Nanobody substitutions at the interface with a GNAT family N-acetyltransferase

The target, a GNAT family N-acetyltransferase from Actinomycetes: MLTASGGLLLHPWERADAPAFLSAYQDDEIRRWHTRRPSNETQVREWFDTYRQDWEREMGGHWAITRDGGEVLGRIALRGLDFDDGIAGVAYWVLPAARGAGVASRALTSLTTWALDEIGFHRLELDHSTRNTVSCRVATKCGYLLEGTKRSAAVHDDGRHDMHLHACIRGI

The starting nanobody, numbered sequentially along the chain: EVQLVESGGGLVQTGDSLRLSCAASGSTSSRYIRAWFRQAPGKQRELVARVFGSGSANYADFAKVRFTISRDTAKQTVYLQMSSLRPEDTAVYYCAVTGISPRYWGQGTQVTVSS

The two are predicted to dock like this:
């Protein structure tokens, strides 16, 4: 469990969170940028079981972003863990009701500080579609500097997207 | 099951150097982070240094100048070279295998630095 500013808590997904998790993939904005989607609550709970296994196997971490441990506001994850070179990736989304209040920035800052200081990663990476200007602003605000554009790097519902790569470096 | 055995501790004087060693036995991935922590009497255990699979390292502020961590992956051994030791460095030193969090701990080796 991680604490972020403004009464945000990042906690592991629990079975009771499955309806909120599933509901996120009904939102047009989340669907626009996230094409891998659960079909029902049974599948969501299977995803949560995989997240627990990933944590135990040190392959990744997956958190609900919540207001004081209650209302689900979004998702944030740490994945692609490279303990040889000290690199990991970050991904997130925020529910409509939580947008415009700095939730993504506060959660990303909290996870970033913890991953760099407590785990000791040297470099965290975040990528997003070049068309997702909101994600670009969040990344920049949180110290994830743009490093380049990966051409035709992801498939979305409306075709292939170029992807920005941002990175946040420990001690810089 | 991984077992970690520290060695090289002892009683030394201010200004001396020591090299601590930590041998791992059992099955462990060379990719995992190896680390040294220390615990002075009445204090919480604190990170000293960590080294990644590639040999890249990072250090607590107090250790940056005087201590060097290294690893020999073939021997499953990690070292902490300590120089210019001070009484404030008196502690039990523990090695650890870590990933997201510490998974395995050694039993510790005492380092005592007299004035």
């Amino acid at each position: 469990m991680l604490t972020a500013s403004g009464g945000l808590l990042l906690h592991p997904w629990e079975r009771a969170d499955a309806p909120a998790f599933l509901s996120a993939y009904q939102d047009d904005e989340i669907r626009r940028w996230h094409t891998r989607r659960p079909s029902n609550e049974t599948q969501v709970r299977e995803w949560f079981d995989t997240y627990r296994q990933d944590w135990e196997r040190e392959m990744g971490g997956h958190w609900a972003i919540t207001r004081d441990g209650g209302e689900v506001l979004g998702r944030i994850a740490l994945r692609g863990l490279d303990f040889d070179d000290g690199i990991a990736g970050v991904a997130y989304w925020v529910l409509p009701a939580a947008r415009g209040a700095g939730v993504a920035s506060r959660a990303l800052t909290s996870l970033t500080t913890w991953a760099l200081d407590e785990i000791g990663f040297h470099r965290l990476e975040l990528d997003h579609s070049t068309r997702n200007t909101v994600s670009c602003r969040v990344a920049t605000k949180c110290g994830y500097l743009l490093e380049g554009t990966k051409r035709s790097a992801a498939v979305h519902d409306d075709g292939r997207h170029d992807m920005h790569l941002h990175a946040c470096i420990r001690g810089i | 099951e991984v077992q970690l055995v520290e060695s090289g501790g002892g009683l030394v004087q201010t200004g001396d150097s020591l090299r601590l060693s930590c041998a791992a036995s059992g099955s462990t991935s060379s990719r995992y982070i190896r680390a040294w922590f220390r615990q002075a009497p009445g204090k919480q255990r604190e990170l000293v240094a960590r080294v990644f699979g590639s040999g890249s390292a990072n250090y607590a502020d107090f250790a940056k100048v005087r201590f060097t961590i290294s690893r020999d992956t073939a021997k499953q051994t990690v070292y902490l070279q300590m120089s210019s030791l001070r009484p404030e460095d008196t502690a039990v030193y523990y090695c650890a295998v870590t990933g997201i969090s510490p998974r395995y701990w050694g039993q510790g080796t005492q380092v005592t630095v007299s004035s």

Every structure and every effect on binding described here is a computer prediction, and none has been measured.

1. R31L in CDR1 with R50Y in CDR2 gives a poorer predicted binder than the starting design, our first incumbent. R31 only grazes the target, whereas R50 hydrogen-bonds to the backbone of target E118 and rests on G120. Tyrosine removes a like charge near target R170, but may not replace that bond. The variant has no reliable pose, and the two effects cannot be separated.

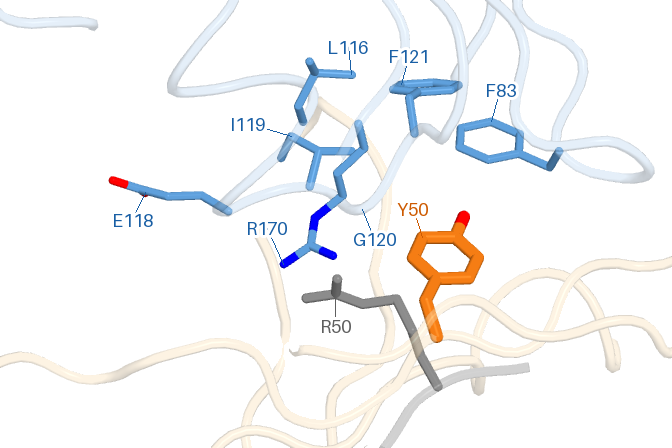
R50Y near target E118, G120 and R170, with the old side chain gray, the new one orange and target residues blue. Only one of the repeated predictions is pictured each time, with dashes for its possible hydrogen bonds; the discussion ignores those that don't recur across predictions.

2. F52V in CDR2 is predicted to be severely damaging. The phenylalanine lies against target F83, G86 and G120, and with valine no convincing complex emerges. Glycines leave their backbone exposed to a flat ring, which a short, branched side chain probably cannot imitate.

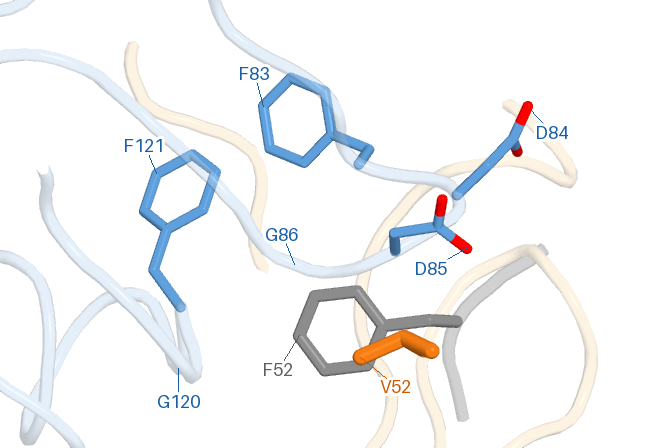
F52V with target F83, G86 and G120.

3. With I100S in CDR3, the nanobody is a far poorer predicted binder. I100 nestles among target W55, E58, L81, W114 and I119, a largely hydrophobic pocket. Small, polar serine would leave that space mostly empty, which may be why its placement becomes uncertain.

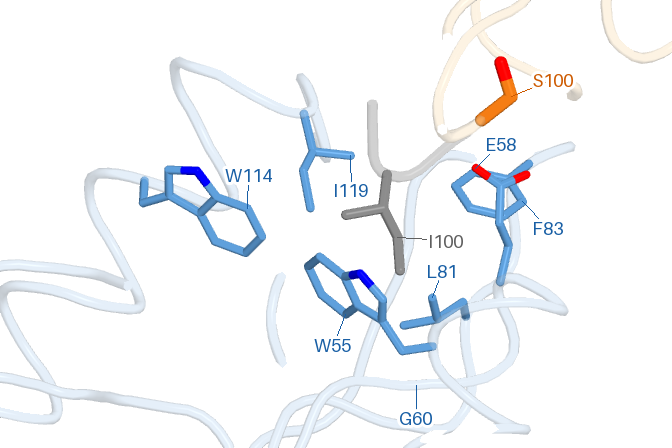
I100S, laid onto the earlier pose, with target W55, L81, W114 and I119.

4. The pair I33S and R103L is predicted to be highly damaging. In the incumbent, I33 of CDR1 touches target F83, while R103 of CDR3 forms a salt bridge with E58 and hydrogen-bonds to the E56 backbone. The variant gives up both a nonpolar surface and a charge, and either could explain its lack of a dependable pose.

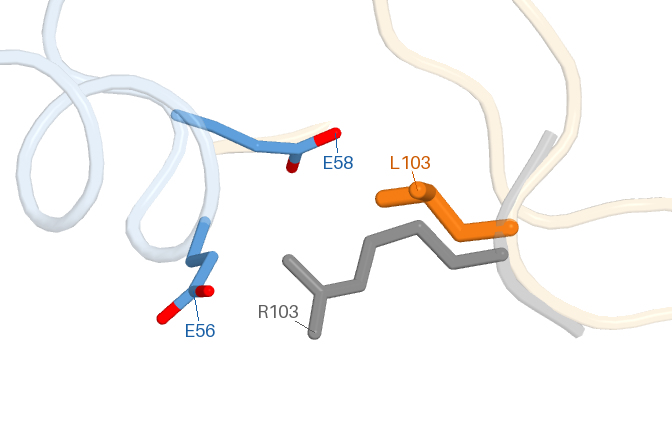
R103L, laid onto the earlier pose, with target E56 and E58.

5. I100L makes a better predicted binder and becomes the incumbent. Leucine keeps the contacts with target W55, E58 and L81, including the backbone hydrogen bond to E58, and exchanges W114 and I119 for G60 and F83. It matches isoleucine in size but branches farther out, which may fit better in this setting.

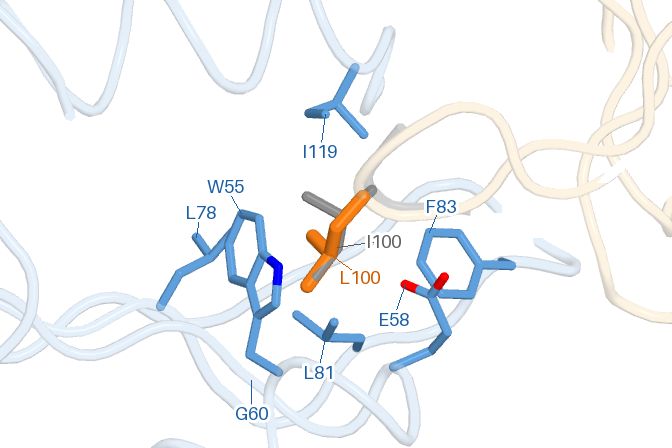
I100L with target W55, E58, G60, L81 and F83.

6. F52W yields a much poorer predicted binder. Tryptophan still meets target F83 and G120 and adds F121, but loses G86, while binder R50 comes off G120. The double ring seems to displace its surroundings, so being aromatic is not enough here.

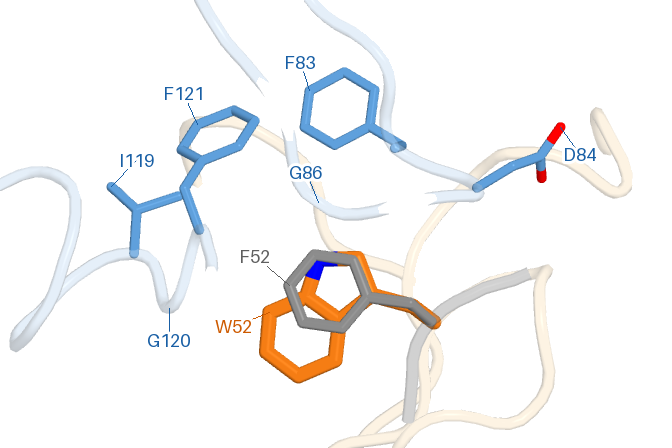
F52W with target F83, G86, G120 and F121.

7. Together, Y32D and R50K are predicted to be damaging. Y32 in CDR1 leans on target E58; aspartate makes no lasting contact and may be repelled by that glutamate. K50 hydrogen-bonds to the backbones of target E118 and I119 but loses arginine's packing on G120. Either loss could matter.

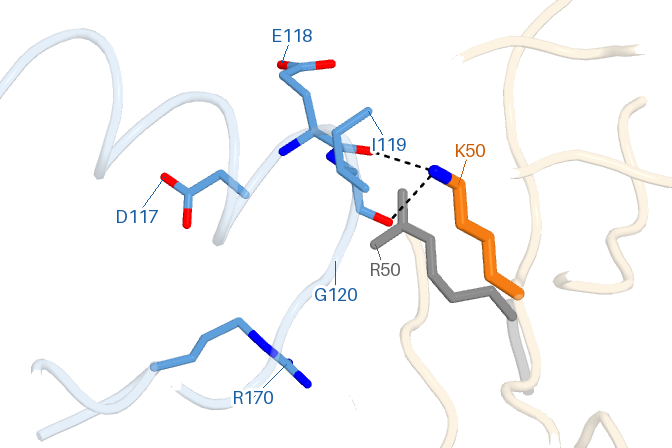
R50K with target E118, I119 and G120.

8. F52Y with R103K is predicted to be advantageous, and both are carried forward. Y52 lies against target D85 and G86 and hydrogen-bonds to the G120 backbone, a bond phenylalanine's side chain cannot make. K103 keeps a positive charge but pairs with target E118 instead of E58, and binder I33 now reaches I119. The gain cannot be assigned to either substitution alone.

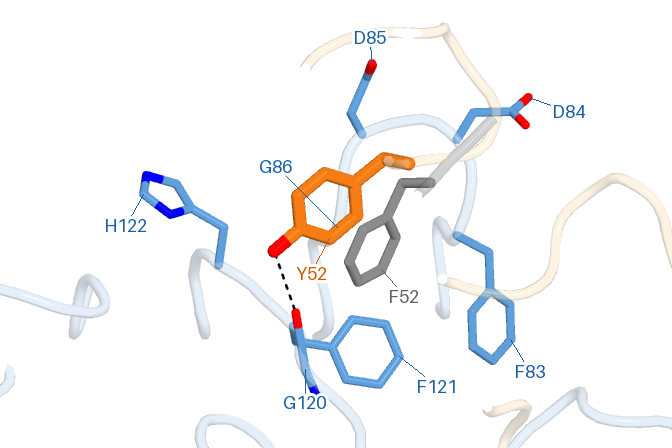
F52Y with target D85, G86 and G120.

9. L100H is a far poorer predicted binder than the new incumbent. Histidine touches target W55 and E58 and hydrogen-bonds to the W55 backbone, but no longer reaches G60 or L81. A polar bond apparently does not make up for filling the pocket less well.

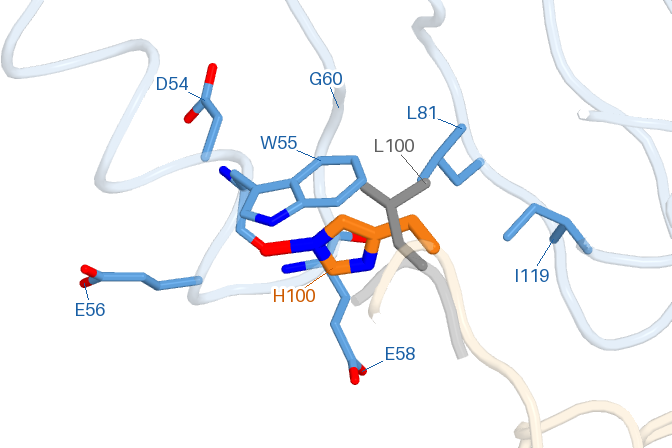
L100H with target W55, E58, G60 and L81.

10. Combining Y52V with P102W is predicted to be very damaging. V52 touches target D84 but loses G86 and the G120 hydrogen bond, and binder S54 loses its bond to D85. In CDR3, W102 bonds to the E118 backbone, where proline only brushed E58. Variant 2 makes valine the likelier culprit, though tryptophan is not tested alone.

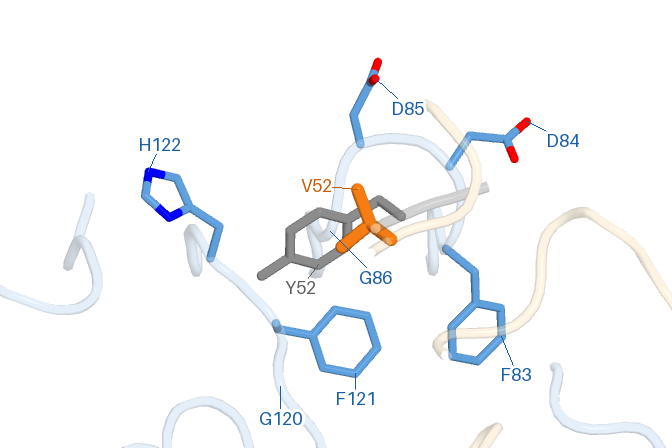
Y52V with target D84, D85, G86 and G120.

11. Y52V with S54T also gives a much poorer predicted binder. S54 in CDR2 hydrogen-bonds to the backbone of target D84 and to D85, whereas threonine scarcely reaches D84. V52 settles on F83 and G120 without tyrosine's hydrogen bond. The whole nanobody shifts and Y32 leaves target E58, suggesting that this loop helps set the orientation.

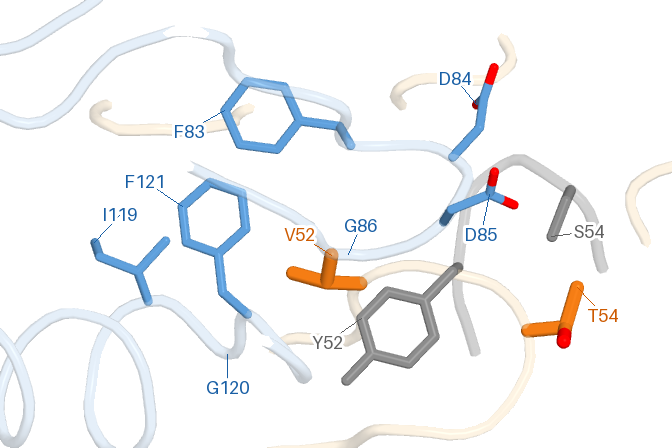
Y52V and S54T with target F83, D84, D85 and G120.

12. Y52N and L100K together are predicted to be severely damaging. Asparagine removes the ring lying on target G86, and lysine puts a charge where leucine meets W55 and L81. No trustworthy pose remains, and either change might suffice to explain that.

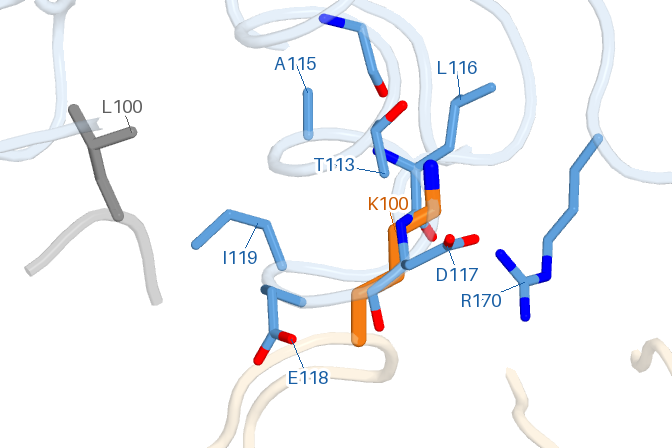
L100K, laid onto the earlier pose, with target L116, D117, E118 and I119.

13. L100I with P102F produces a better predicted binder, which takes over as incumbent. The restored isoleucine keeps leucine's contacts and adds target W114 and F121. F102 rests against E58, and neighboring binder S101 gains a hydrogen bond to that glutamate. Since leucine was preferred in variant 5, the better isomer may depend on its neighbors, or F102 may supply the gain.

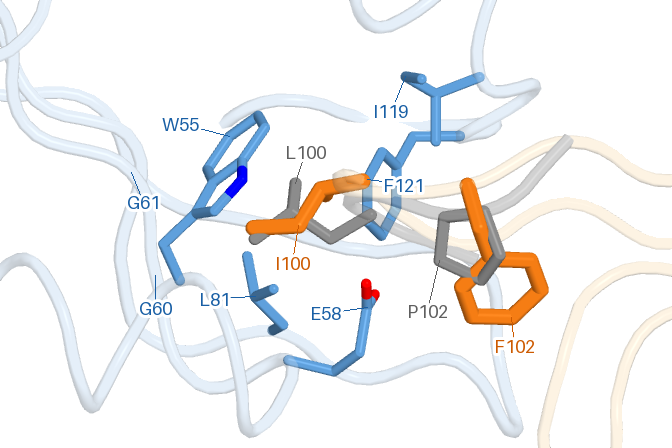
L100I and P102F with target W55, E58, L81 and F121.

14. The four substitutions T28D, Y32F, S54G and N58D are predicted to be advantageous, and all are kept. Binder position 28 makes no steady contact before or after, and F32 preserves tyrosine's packing on target E58 and F83. G54 sheds serine's side-chain bonds yet retains the backbone pairing with D84. Binder D58 keeps the hydrogen bond to target H122 and now also packs against it. These contacts do not reveal which substitution helps.

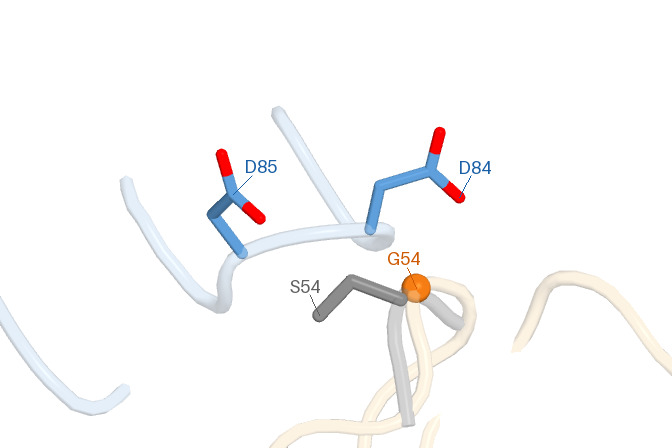
S54G with target D84 and D85.

15. A variant carrying F32E, G54Q, Y59D and I100V is a poorer predicted binder. E32 leaves target E58, perhaps through charge repulsion, and hardly meets F83. The smaller V100 holds W55 and L81 but loses G60, W114 and F121. Q54 preserves the backbone pairing with D84, and position 59 has little contact either way. Lost packing at 32 and 100 plausibly outweighs the new contacts from binder R31 to target E58 and M59.

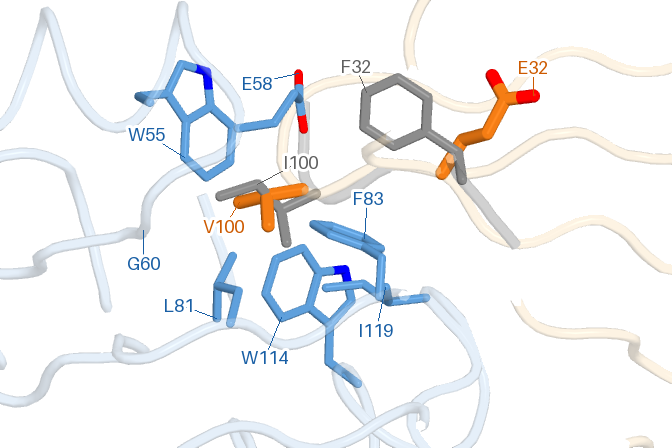
I100V and F32E with target W55, E58, L81, F83 and W114.

16. G53K with I100R is predicted to be highly damaging. G53 in CDR2 pairs backbone to backbone with target F83, an approach that lysine might crowd, while arginine brings a long, charged side chain to the hydrophobic pocket. The variant cannot be placed with confidence, so both explanations remain inferences.

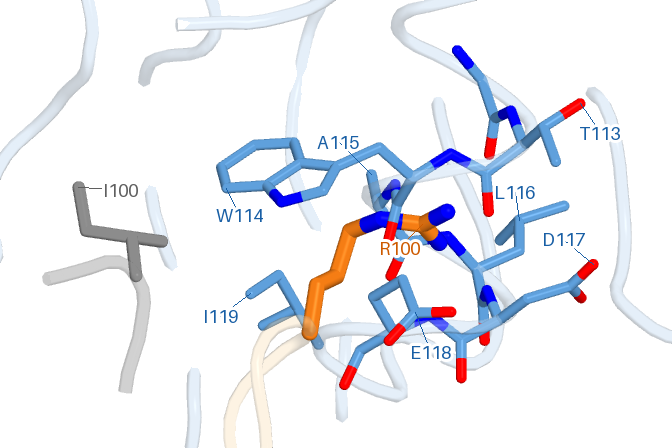
I100R, laid onto the earlier pose, with target W114, L116, E118 and I119.

Variant 14 is the best design overall, a far better predicted binder than the start, with a confidently modelled interface. It carries T28D, Y32F, F52Y, S54G, N58D, P102F and R103K.

Its sequence: EVQLVESGGGLVQTGDSLRLSCAASGSDSSRFIRAWFRQAPGKQRELVARVYGGGSADYADFAKVRFTISRDTAKQTVYLQMSSLRPEDTAVYYCAVTGISFKYWGQGTQVTVSS

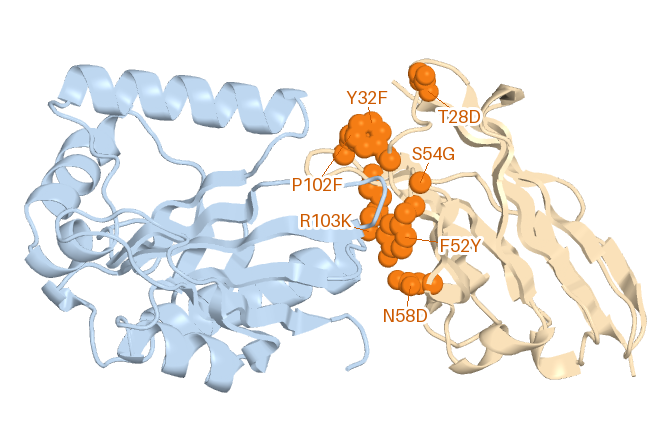
The final complex, with the target pale blue, the binder pale orange and side chains that differ from the start as orange spheres.

The predictions favor two anchors against this target. Binder position 100 needs isoleucine or leucine in the pocket around target W55 and L81; every variant with a smaller, polar or charged residue there fares worse. Position 52 needs a single aromatic ring against target G86 and G120, with tyrosine adding a backbone hydrogen bond. Valine and tryptophan are both strongly disfavored there.

Support for the surrounding positions comes from combined substitutions and is less certain. The favored designs keep G53 and a small residue at 54 for backbone pairing with target F83 and D84, an aromatic at 32 and isoleucine at 33 against F83, and R50 beside G120. The best also has D58 at target H122, F102 on target E58 and a positive charge at 103 near E118. The predictions argue against acidic residues at 32, and against trading anchor packing for an extra polar contact.